The starting design is a nanobody modelled against a DUF3244 domain-containing protein, which it grips mainly through its CDR2 and CDR3 loops.

Target: MKEVSLPAAIVHLSVVLPRFSEVGSYNVNVSKDKTGSQIIATGAGNAVERDGGKVSVNVMLDLRAAKPGAYFLATVRGTDNGTYYYPLKIN

Starting design: QVQLQESGGGLVQAGGSLRLSCAASGRTDSLHSTAWFRQTPGKEREFVAAIIPDAEILLYADSVKGRLTISRGNAKNTVSLQMNVLKPDDTAVYYCAAKSSADSRTYQYWGQGTQVTVSS

Predicted starting complex, target first:
């Protein structure tokens, strides 16, 4: 999976979740590491099934204060806090 | 070493729809992401949307939320921008752009642009 690239701006993301993901409430966080500490931005959304049977969640993140560098984008399932990470570059 | 060609622009009434397409040729294996920008006379180019082909993440500017959808086209190396419920404020030249690395702060490859005009 390639690294995600986002600008230091207010962004609206559509994230297609991994196979077998549940619909429902998710948080999408940006953090400096995979421990869940130092979350610099967060958004919430409701994941729904889309055309083609894919499950995706739409969120808004405010990244305007983020310094350029390496981060992680995390999807956190609301029912059990199941978490999936993407390597992320903010430019 | 990458060429981008936009198509699908034109004149449409407010509330209407257009589908823009961007075809990439050349050394497309190295591309990381493809984006759409737009520009009205006298303003800086504005980011609209981006897609990361191998990651299933789509990125949109807040100003276009819910109305514009970026997707892979049916043909290899093609990206589309579906534009719905168009407003006069969407009138602009739309540019396709691409970059080869997540680390790059700027897009290296640009198309010539396609005009979208939305009349009331």
């Amino acid at each position: 999976m390639k690294e995600v690239s986002l600008p230091a701006a207010i962004v609206h993301l559509s994230v297609v979740l991994p196979r077998f993901s549940e619909v429902g409430s998710y948080n999408v966080n940006v953090s400096k590491d995979k421990t869940g500490s130092q979350i610099i931005a967060t958004g919430a959304g409701n994941a729904v099934e889309r055309d083609g049977g894919k499950v995706s969640v739409n969120v808004m993140l405010d990244l305007r204060a983020a310094k350029p560098g390496a981060y992680f984008l995390a999807t956190v399932r609301g029912t059990d806090n199941g978490t999936y990470y993407y390597p992320l570059k903010i430019n | 070493q990458v060429q981008l060609q936009e198509s699908g622009g034109g004149l449409v009434q407010a509330g209407g729809s257009l589908r823009l397409s961007c075809a990439a040729s050349g050394r497309t294996d190295s591309l990381h992401s493809t984006a759409w920008f737009r520009q009205t006379p006298g303003k800086e180019r504005e980011f609209v949307a981006a897609i990361i082909p191998d990651a299933e993440i789509l990125l949109y500017a807040d100003s276009v939320k819910g109305r514009l959808t970026i997707s892979r086209g049916n043909a290899k190396n093609t990206v589309s921008l579906q534009m719905n419920v168009l407003k006069p404020d969407d009138t602009a030249v739309y540019y396709c752009a691409a970059k080869s690395s997540a680390d790059s702060r700027t897009y290296q490859y640009w198309g010539q642009g396609t005009q979208v005009t939305v009349s009331s």

Residues are numbered sequentially along each chain, not by an antibody scheme. Every structure, and every gain, loss or tie described here, is computed rather than measured.

Binder residues 56, 58 and 60 pair their backbones with target Val16, Ser14 and His12, as neighbouring strands do in a sheet. Binder Ile52, Ile57 and Leu59 cover a hydrophobic patch that includes target Val4, Leu6 and Tyr86. CDR1 meets the target's N-terminus, while CDR3 reaches its Glu3, Ser5, Lys89 and Asn91.

## Round 1: positions 58 and 103

Grafting p.Leu58Val/p.Asp103Ser onto the starting design greatly loosens its predicted grip. Binder Leu58 lies against target Ser14, and binder Asp103 forms a salt bridge with target Lys89. The variant cannot be placed reliably, so its contacts are unknown, and the two effects cannot be separated.

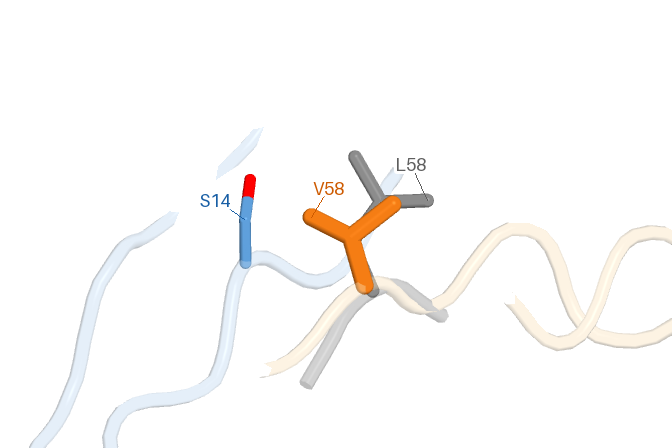
Binder p.Leu58Val beside target Ser14, with the old side chain in gray, the new one in orange and the target in blue. These views use one predicted model apiece and draw its polar contacts as dashes; only those that persist from model to model count as bonds in the text.

## Round 2: positions 52 and 105

The p.Ile52Arg/p.Arg105Tyr variant loses much of its predicted affinity. Binder Ile52 rests on target Val4, and binder Arg105 on target Asn91. No dependable binding mode emerges. A charged arginine may suit the hydrophobic patch poorly, but the tyrosine could also be responsible.

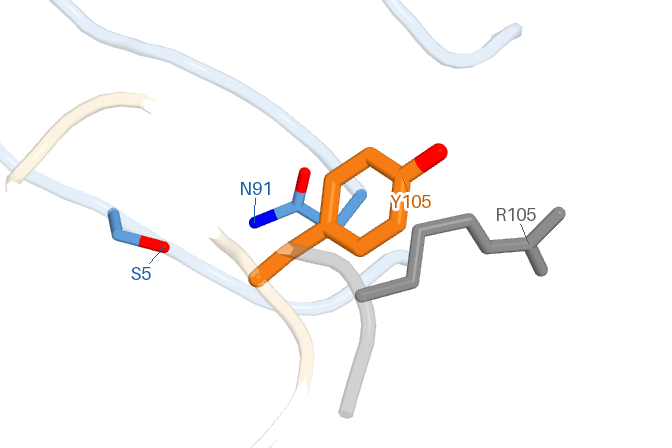
Binder p.Arg105Tyr near target Ser5 and Asn91, with the variant overlaid on the earlier design's pose.

## Round 3: position 103

Predicted affinity following p.Asp103Ser decreases relative to the starting design. The aspartate lies near both the like-charged target Glu3 and its salt-bridge partner, Lys89. The variant's placement is uncertain, but in this setting losing the attraction may cost more than relieving the repulsion gains.

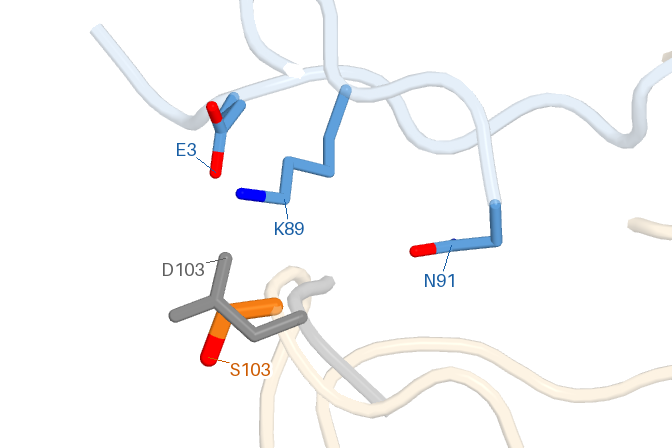
Binder p.Asp103Ser with target Glu3, Lys89 and Asn91.

## Round 4: position 103

Introducing p.Asp103Gln sharply weakens the starting design's modelled hold and leaves its orientation unresolved. Glutamine, like serine, cannot form the salt bridge to target Lys89, and its extra length may be harder to accommodate.

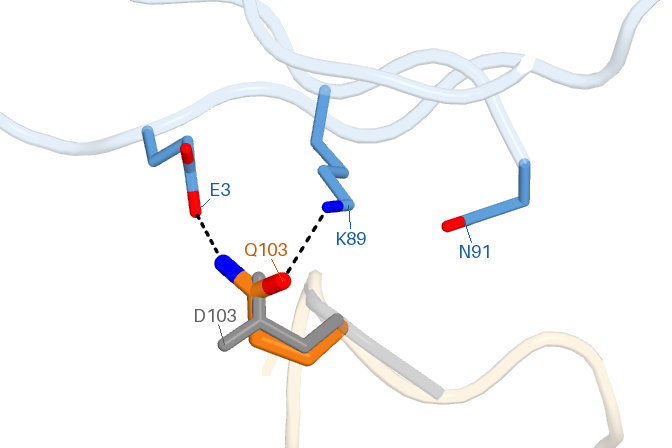
Binder p.Asp103Gln with target Glu3, Lys89 and Asn91.

## Round 5: positions 34 and 100

The p.Thr34Ile/p.Ser100Arg variant gains predicted affinity and becomes the best design so far. Neither position touches the target consistently, before or after. Elsewhere, binder His32 and Ala102 settle against target Ser5, and binder Asp62 against target Ile10. The benefit may come indirectly, through the shape of CDR1 and CDR3, and cannot be assigned to either substitution.

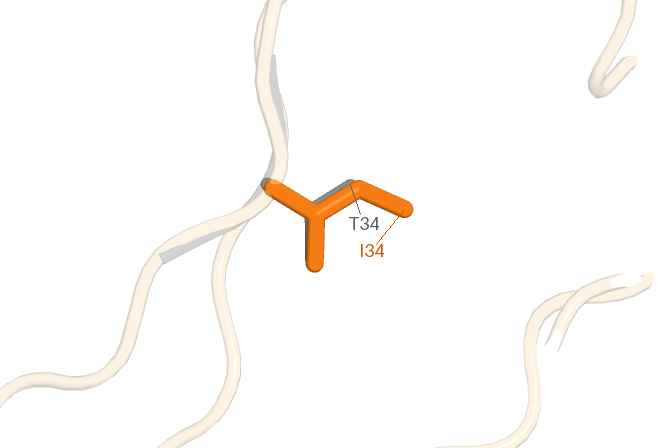
Binder p.Thr34Ile, with no target residue near enough to be drawn.

## Round 6: positions 55 and 56

Computed affinity following p.Ala55Ile/p.Glu56Asp stays about level with the best design so far, and the pair is not retained. Binder Asp56 preserves glutamate's backbone pairing and contact with target Val16, along with its salt bridge to target Lys54, so the shorter acid appears sufficient. Binder Ile55 leans on target Val4, whereas alanine meets Tyr86, which binder Ile57 now contacts. Binder Leu31 gains a backbone hydrogen bond to target Lys2, while binder Ala102 loses its packing against target Ser5.

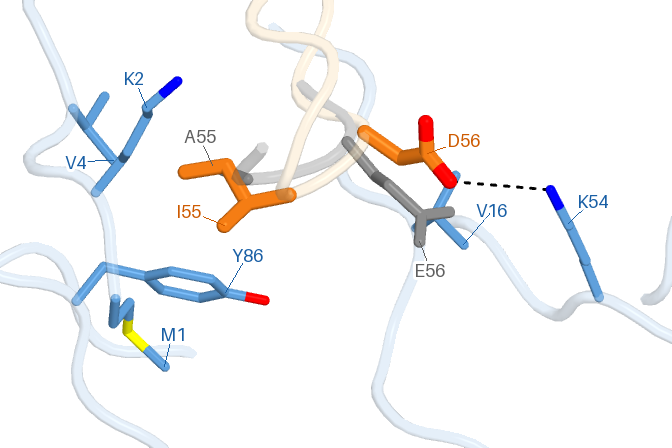
Binder p.Ala55Ile/p.Glu56Asp among target Met1, Lys2, Val4, Val16, Lys54 and Tyr86.

## Round 7: positions 103 and 104

Grafting p.Asp103Ser/p.Ser104Ala onto the best design so far greatly improves its predicted grip, and both substitutions are carried forward. Binder Ser103 gives up the salt bridge and only grazes target Lys89 and Asn91, but no longer puts a negative charge beside Glu3. Binder Ala104 makes a backbone hydrogen bond to target Asn91, which Ser104 merely brushes.

Binder Ala102, Ile57 and Leu59 gain contact with target Lys89, Tyr86 and Pro7, respectively. Leu59 meanwhile leaves target Val11 and Leu13, and binder Arg105 leaves Asn91. Because p.Asp103Ser alone is unfavorable in round 3, its effect seems to depend on Ala104, the round 5 substitutions, or both.

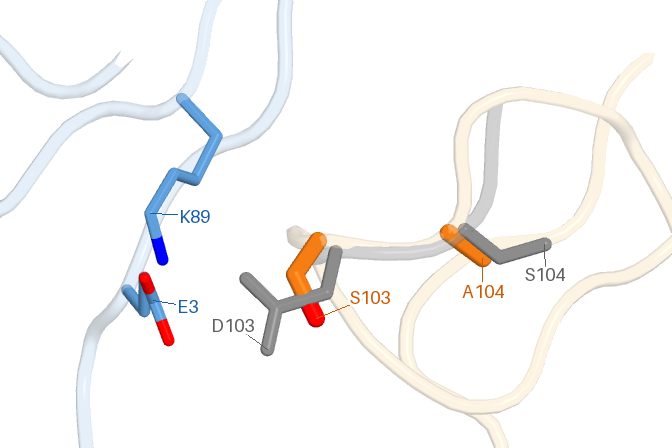
Binder p.Asp103Ser/p.Ser104Ala near target Glu3 and Lys89.

## Round 8: positions 55 and 102

The p.Ala55Glu/p.Ala102Gln variant falls far below the best design so far in expected affinity and has no trustworthy placement. Binder Ala55 touches target Tyr86. Binder Ala102 nestles among target Glu3, Ser5 and Lys89, its backbone bonded to Ser5 and Asn91. Glutamine could crowd that space, or glutamate could be ill suited to the hydrophobic patch.

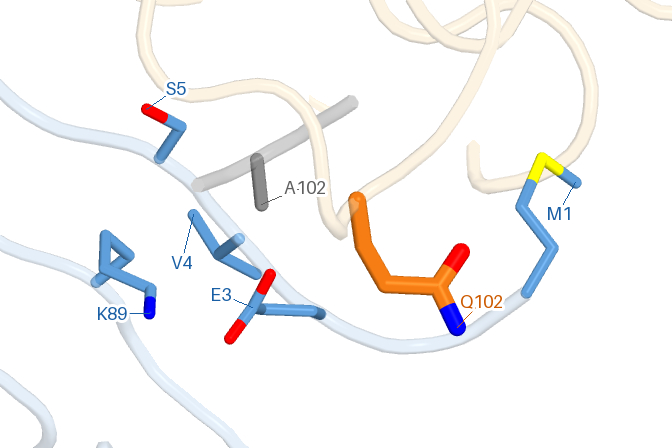
Binder p.Ala102Gln among target Met1, Glu3, Val4, Ser5 and Lys89.

## Round 9: positions 32 and 58

Predicted affinity following p.His32Leu/p.Leu58Asn drops steeply from the best design so far, and the complex is poorly defined. Binder His32 hydrogen-bonds to the backbone of target Glu3 and touches Ser5, and a leucine side chain cannot make that bond. Asparagine at binder position 58 favors strand geometry less than leucine, which may disturb pairing with target Ser14. Either could account for the loss.

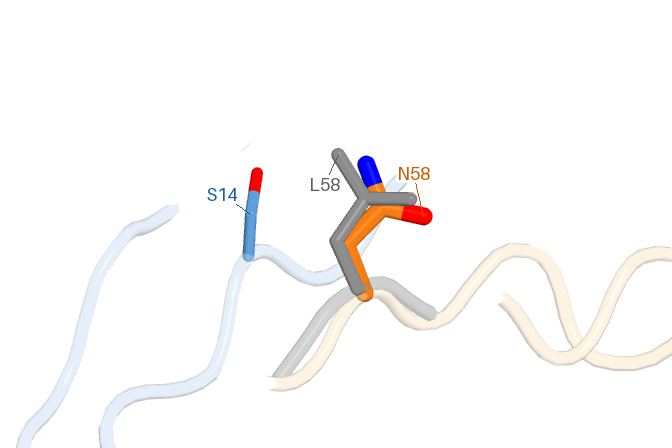
Binder p.Leu58Asn beside target Ser14.

## Round 10: position 58

Adding p.Leu58Val to the best design so far tightens its modelled grip, and valine is kept. Like leucine, it pairs with the backbone of target Ser14 and rests against that residue, while binder Asp62 loses some contact with target His12. These contacts do not explain the gain, though valine's preference for strands may help. The same substitution is part of the large loss in round 1, so its value appears to depend on the surrounding sequence.

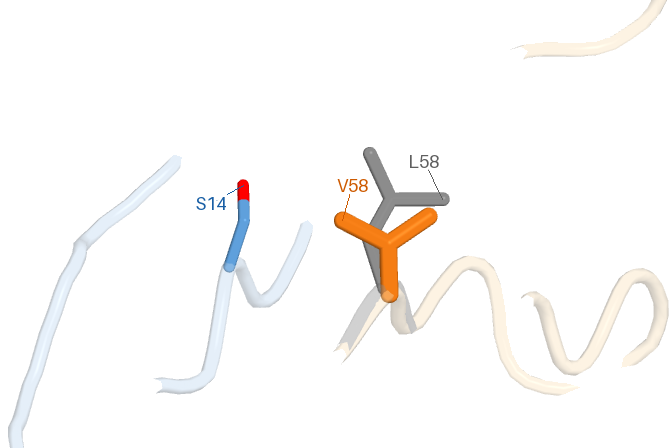
Binder p.Leu58Val beside target Ser14.

## Round 11: position 32

The p.His32Lys variant loses much of the predicted affinity of the best design so far, and no clear binding mode remains. Binder His32 now lies against target Val4 and Ser5. A flexible, charged lysine may be a poor replacement for its compact ring, particularly near target Lys2.

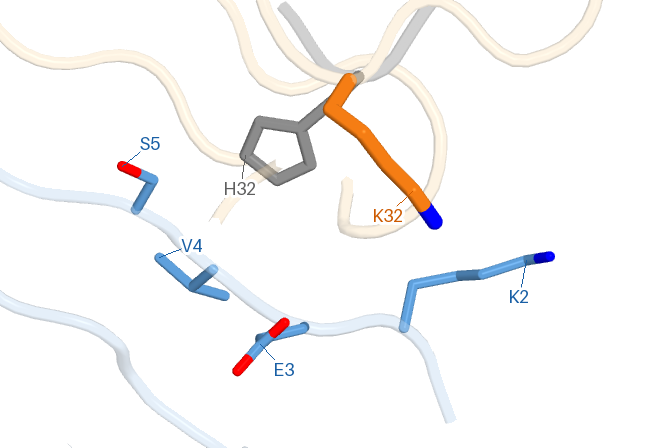
Binder p.His32Lys with target Lys2, Glu3, Val4 and Ser5.

## Round 12: positions 56 and 103

Computed affinity following p.Glu56Tyr/p.Ser103Gly decreases greatly against the best design so far. Binder Tyr56 retains the pairing and contact with target Val16 but forfeits the salt bridge to Lys54. Binder Ser103 by now hydrogen-bonds to target Lys89, which glycine only skims. Both lost polar links may contribute, and a new contact between binder Asp54 and target Lys2 does not compensate.

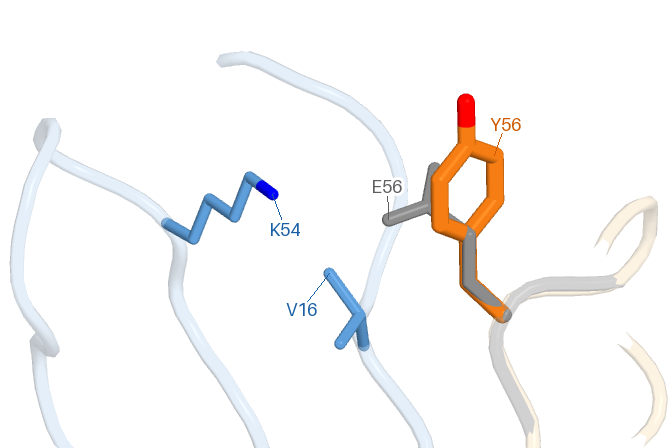
Binder p.Glu56Tyr with target Val16 and Lys54.

## Round 13: positions 58 and 102

Grafting p.Val58Ile/p.Ala102Val onto the best design so far severely loosens its predicted grip. Binder Ile58 keeps the backbone bond to target Ser14 but not the packing. Binder Val102 still touches target Glu3 and Ser5 and adds Val4, yet loses Lys89 and the backbone bonds to Ser5 and Asn91. The links from binder Ile52 to target Val4 and binder Ser103 to target Lys89 also disappear, although binder Asp62 regains contact with target His12. Extra bulk at 102 may displace CDR3, but neither substitution is tested alone.

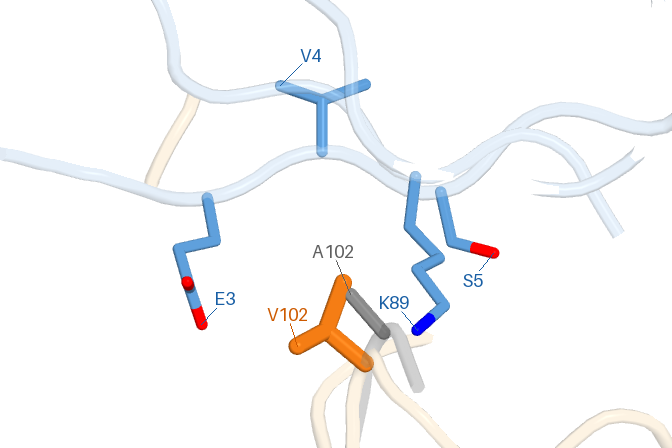
Binder p.Ala102Val among target Glu3, Val4, Ser5 and Lys89.

## Round 14: positions 99 and 104

The p.Lys99Arg/p.Ala104Gly variant has far lower expected affinity than the best design so far. Binder Arg99 hydrogen-bonds to target Ser5 just as lysine does, while binder Gly104 loses the backbone bond to target Asn91. Glycine's flexibility or arginine's bulk may unsettle the loop, and the contacts do not decide between them.

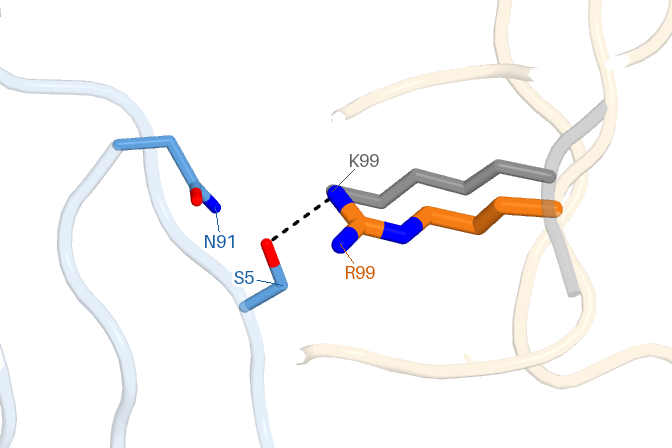
Binder p.Lys99Arg with target Ser5 and Asn91.

## Round 15: position 104

Predicted affinity following p.Ala104Asp is roughly maintained, and the best design so far keeps its alanine. Binder Asp104 also loses the backbone bond to target Asn91, making only glancing contact. That bond therefore seems dispensable, and its loss alone is unlikely to explain round 14.

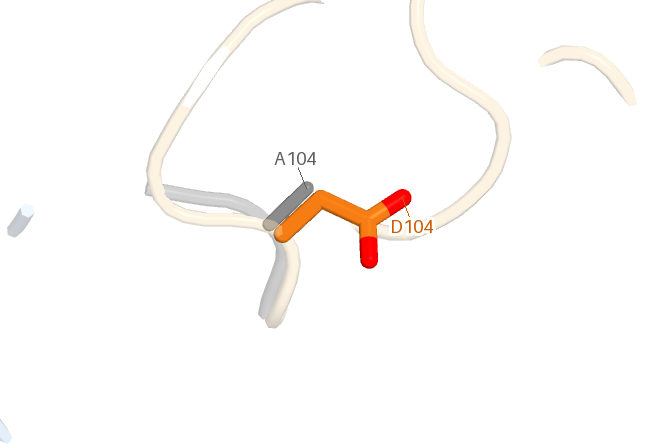
Binder p.Ala104Asp, with no target residue near enough to be drawn.

## Round 16: position 55

Placing p.Ala55Pro in the best design so far greatly weakens its modelled hold and leaves its position on the target uncertain. Binder Ala55 touches target Tyr86 just ahead of the paired strand. Since the larger isoleucine is tolerated in round 6, proline's constrained backbone is a likelier cause than its size.

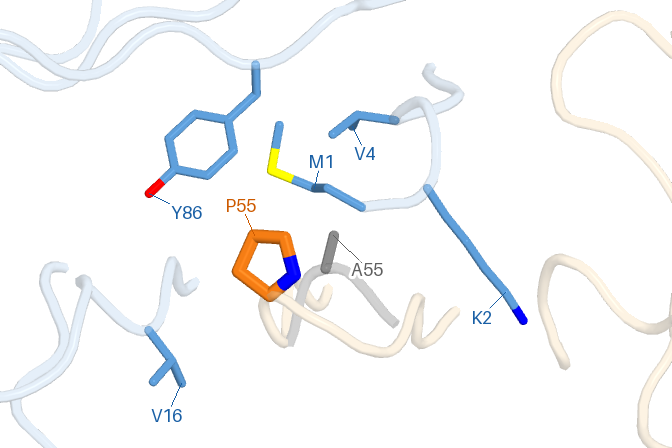
Binder p.Ala55Pro among target Met1, Lys2, Val4, Val16 and Tyr86.

## What the target favors

The best design overall comes from round 10 and carries p.Thr34Ile/p.Leu58Val/p.Ser100Arg/p.Asp103Ser/p.Ser104Ala. Its interface is modelled with confidence, and its predicted binding is far stronger than that of the starting design.

Final design: QVQLQESGGGLVQAGGSLRLSCAASGRTDSLHSIAWFRQTPGKEREFVAAIIPDAEIVLYADSVKGRLTISRGNAKNTVSLQMNVLKPDDTAVYYCAAKRSASARTYQYWGQGTQVTVSS

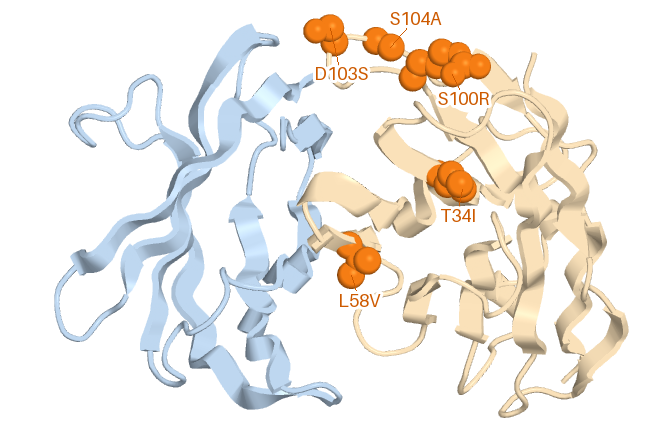
The final complex, with the target in pale blue, the binder in pale orange and side chains that differ from the start as orange spheres.

The predictions favor a binder strand that pairs with target His12, Ser14 and Val16, with valine at binder position 58 and an acid at 56 facing target Lys54. Hydrophobic binder residues at 52, 55, 57 and 59 cover target Val4, Leu6, Val15 and Tyr86. Binder His32 rests against target Val4 and Ser5, while framework Asp62 and Lys65 meet target His12.

In CDR3, the favored arrangement has Lys99 bonded to target Ser5, a small Ala102 whose backbone reaches target Ser5 and Asn91, and Ser103 bonded to target Lys89. Serine is favorable only alongside other changes, here Ala104 and the indirectly acting pair Ile34 and Arg100. Once that arrangement is in place, position 104 also accepts aspartate.

The clearest binder changes to avoid are lysine at 32, proline at 55 and, at least in the starting design, glutamine at 103. On the weaker evidence of paired substitutions, the predictions also discourage charge at 52 or 55, loss of the acid at 56, larger residues at 102 and glycine at 103 or 104.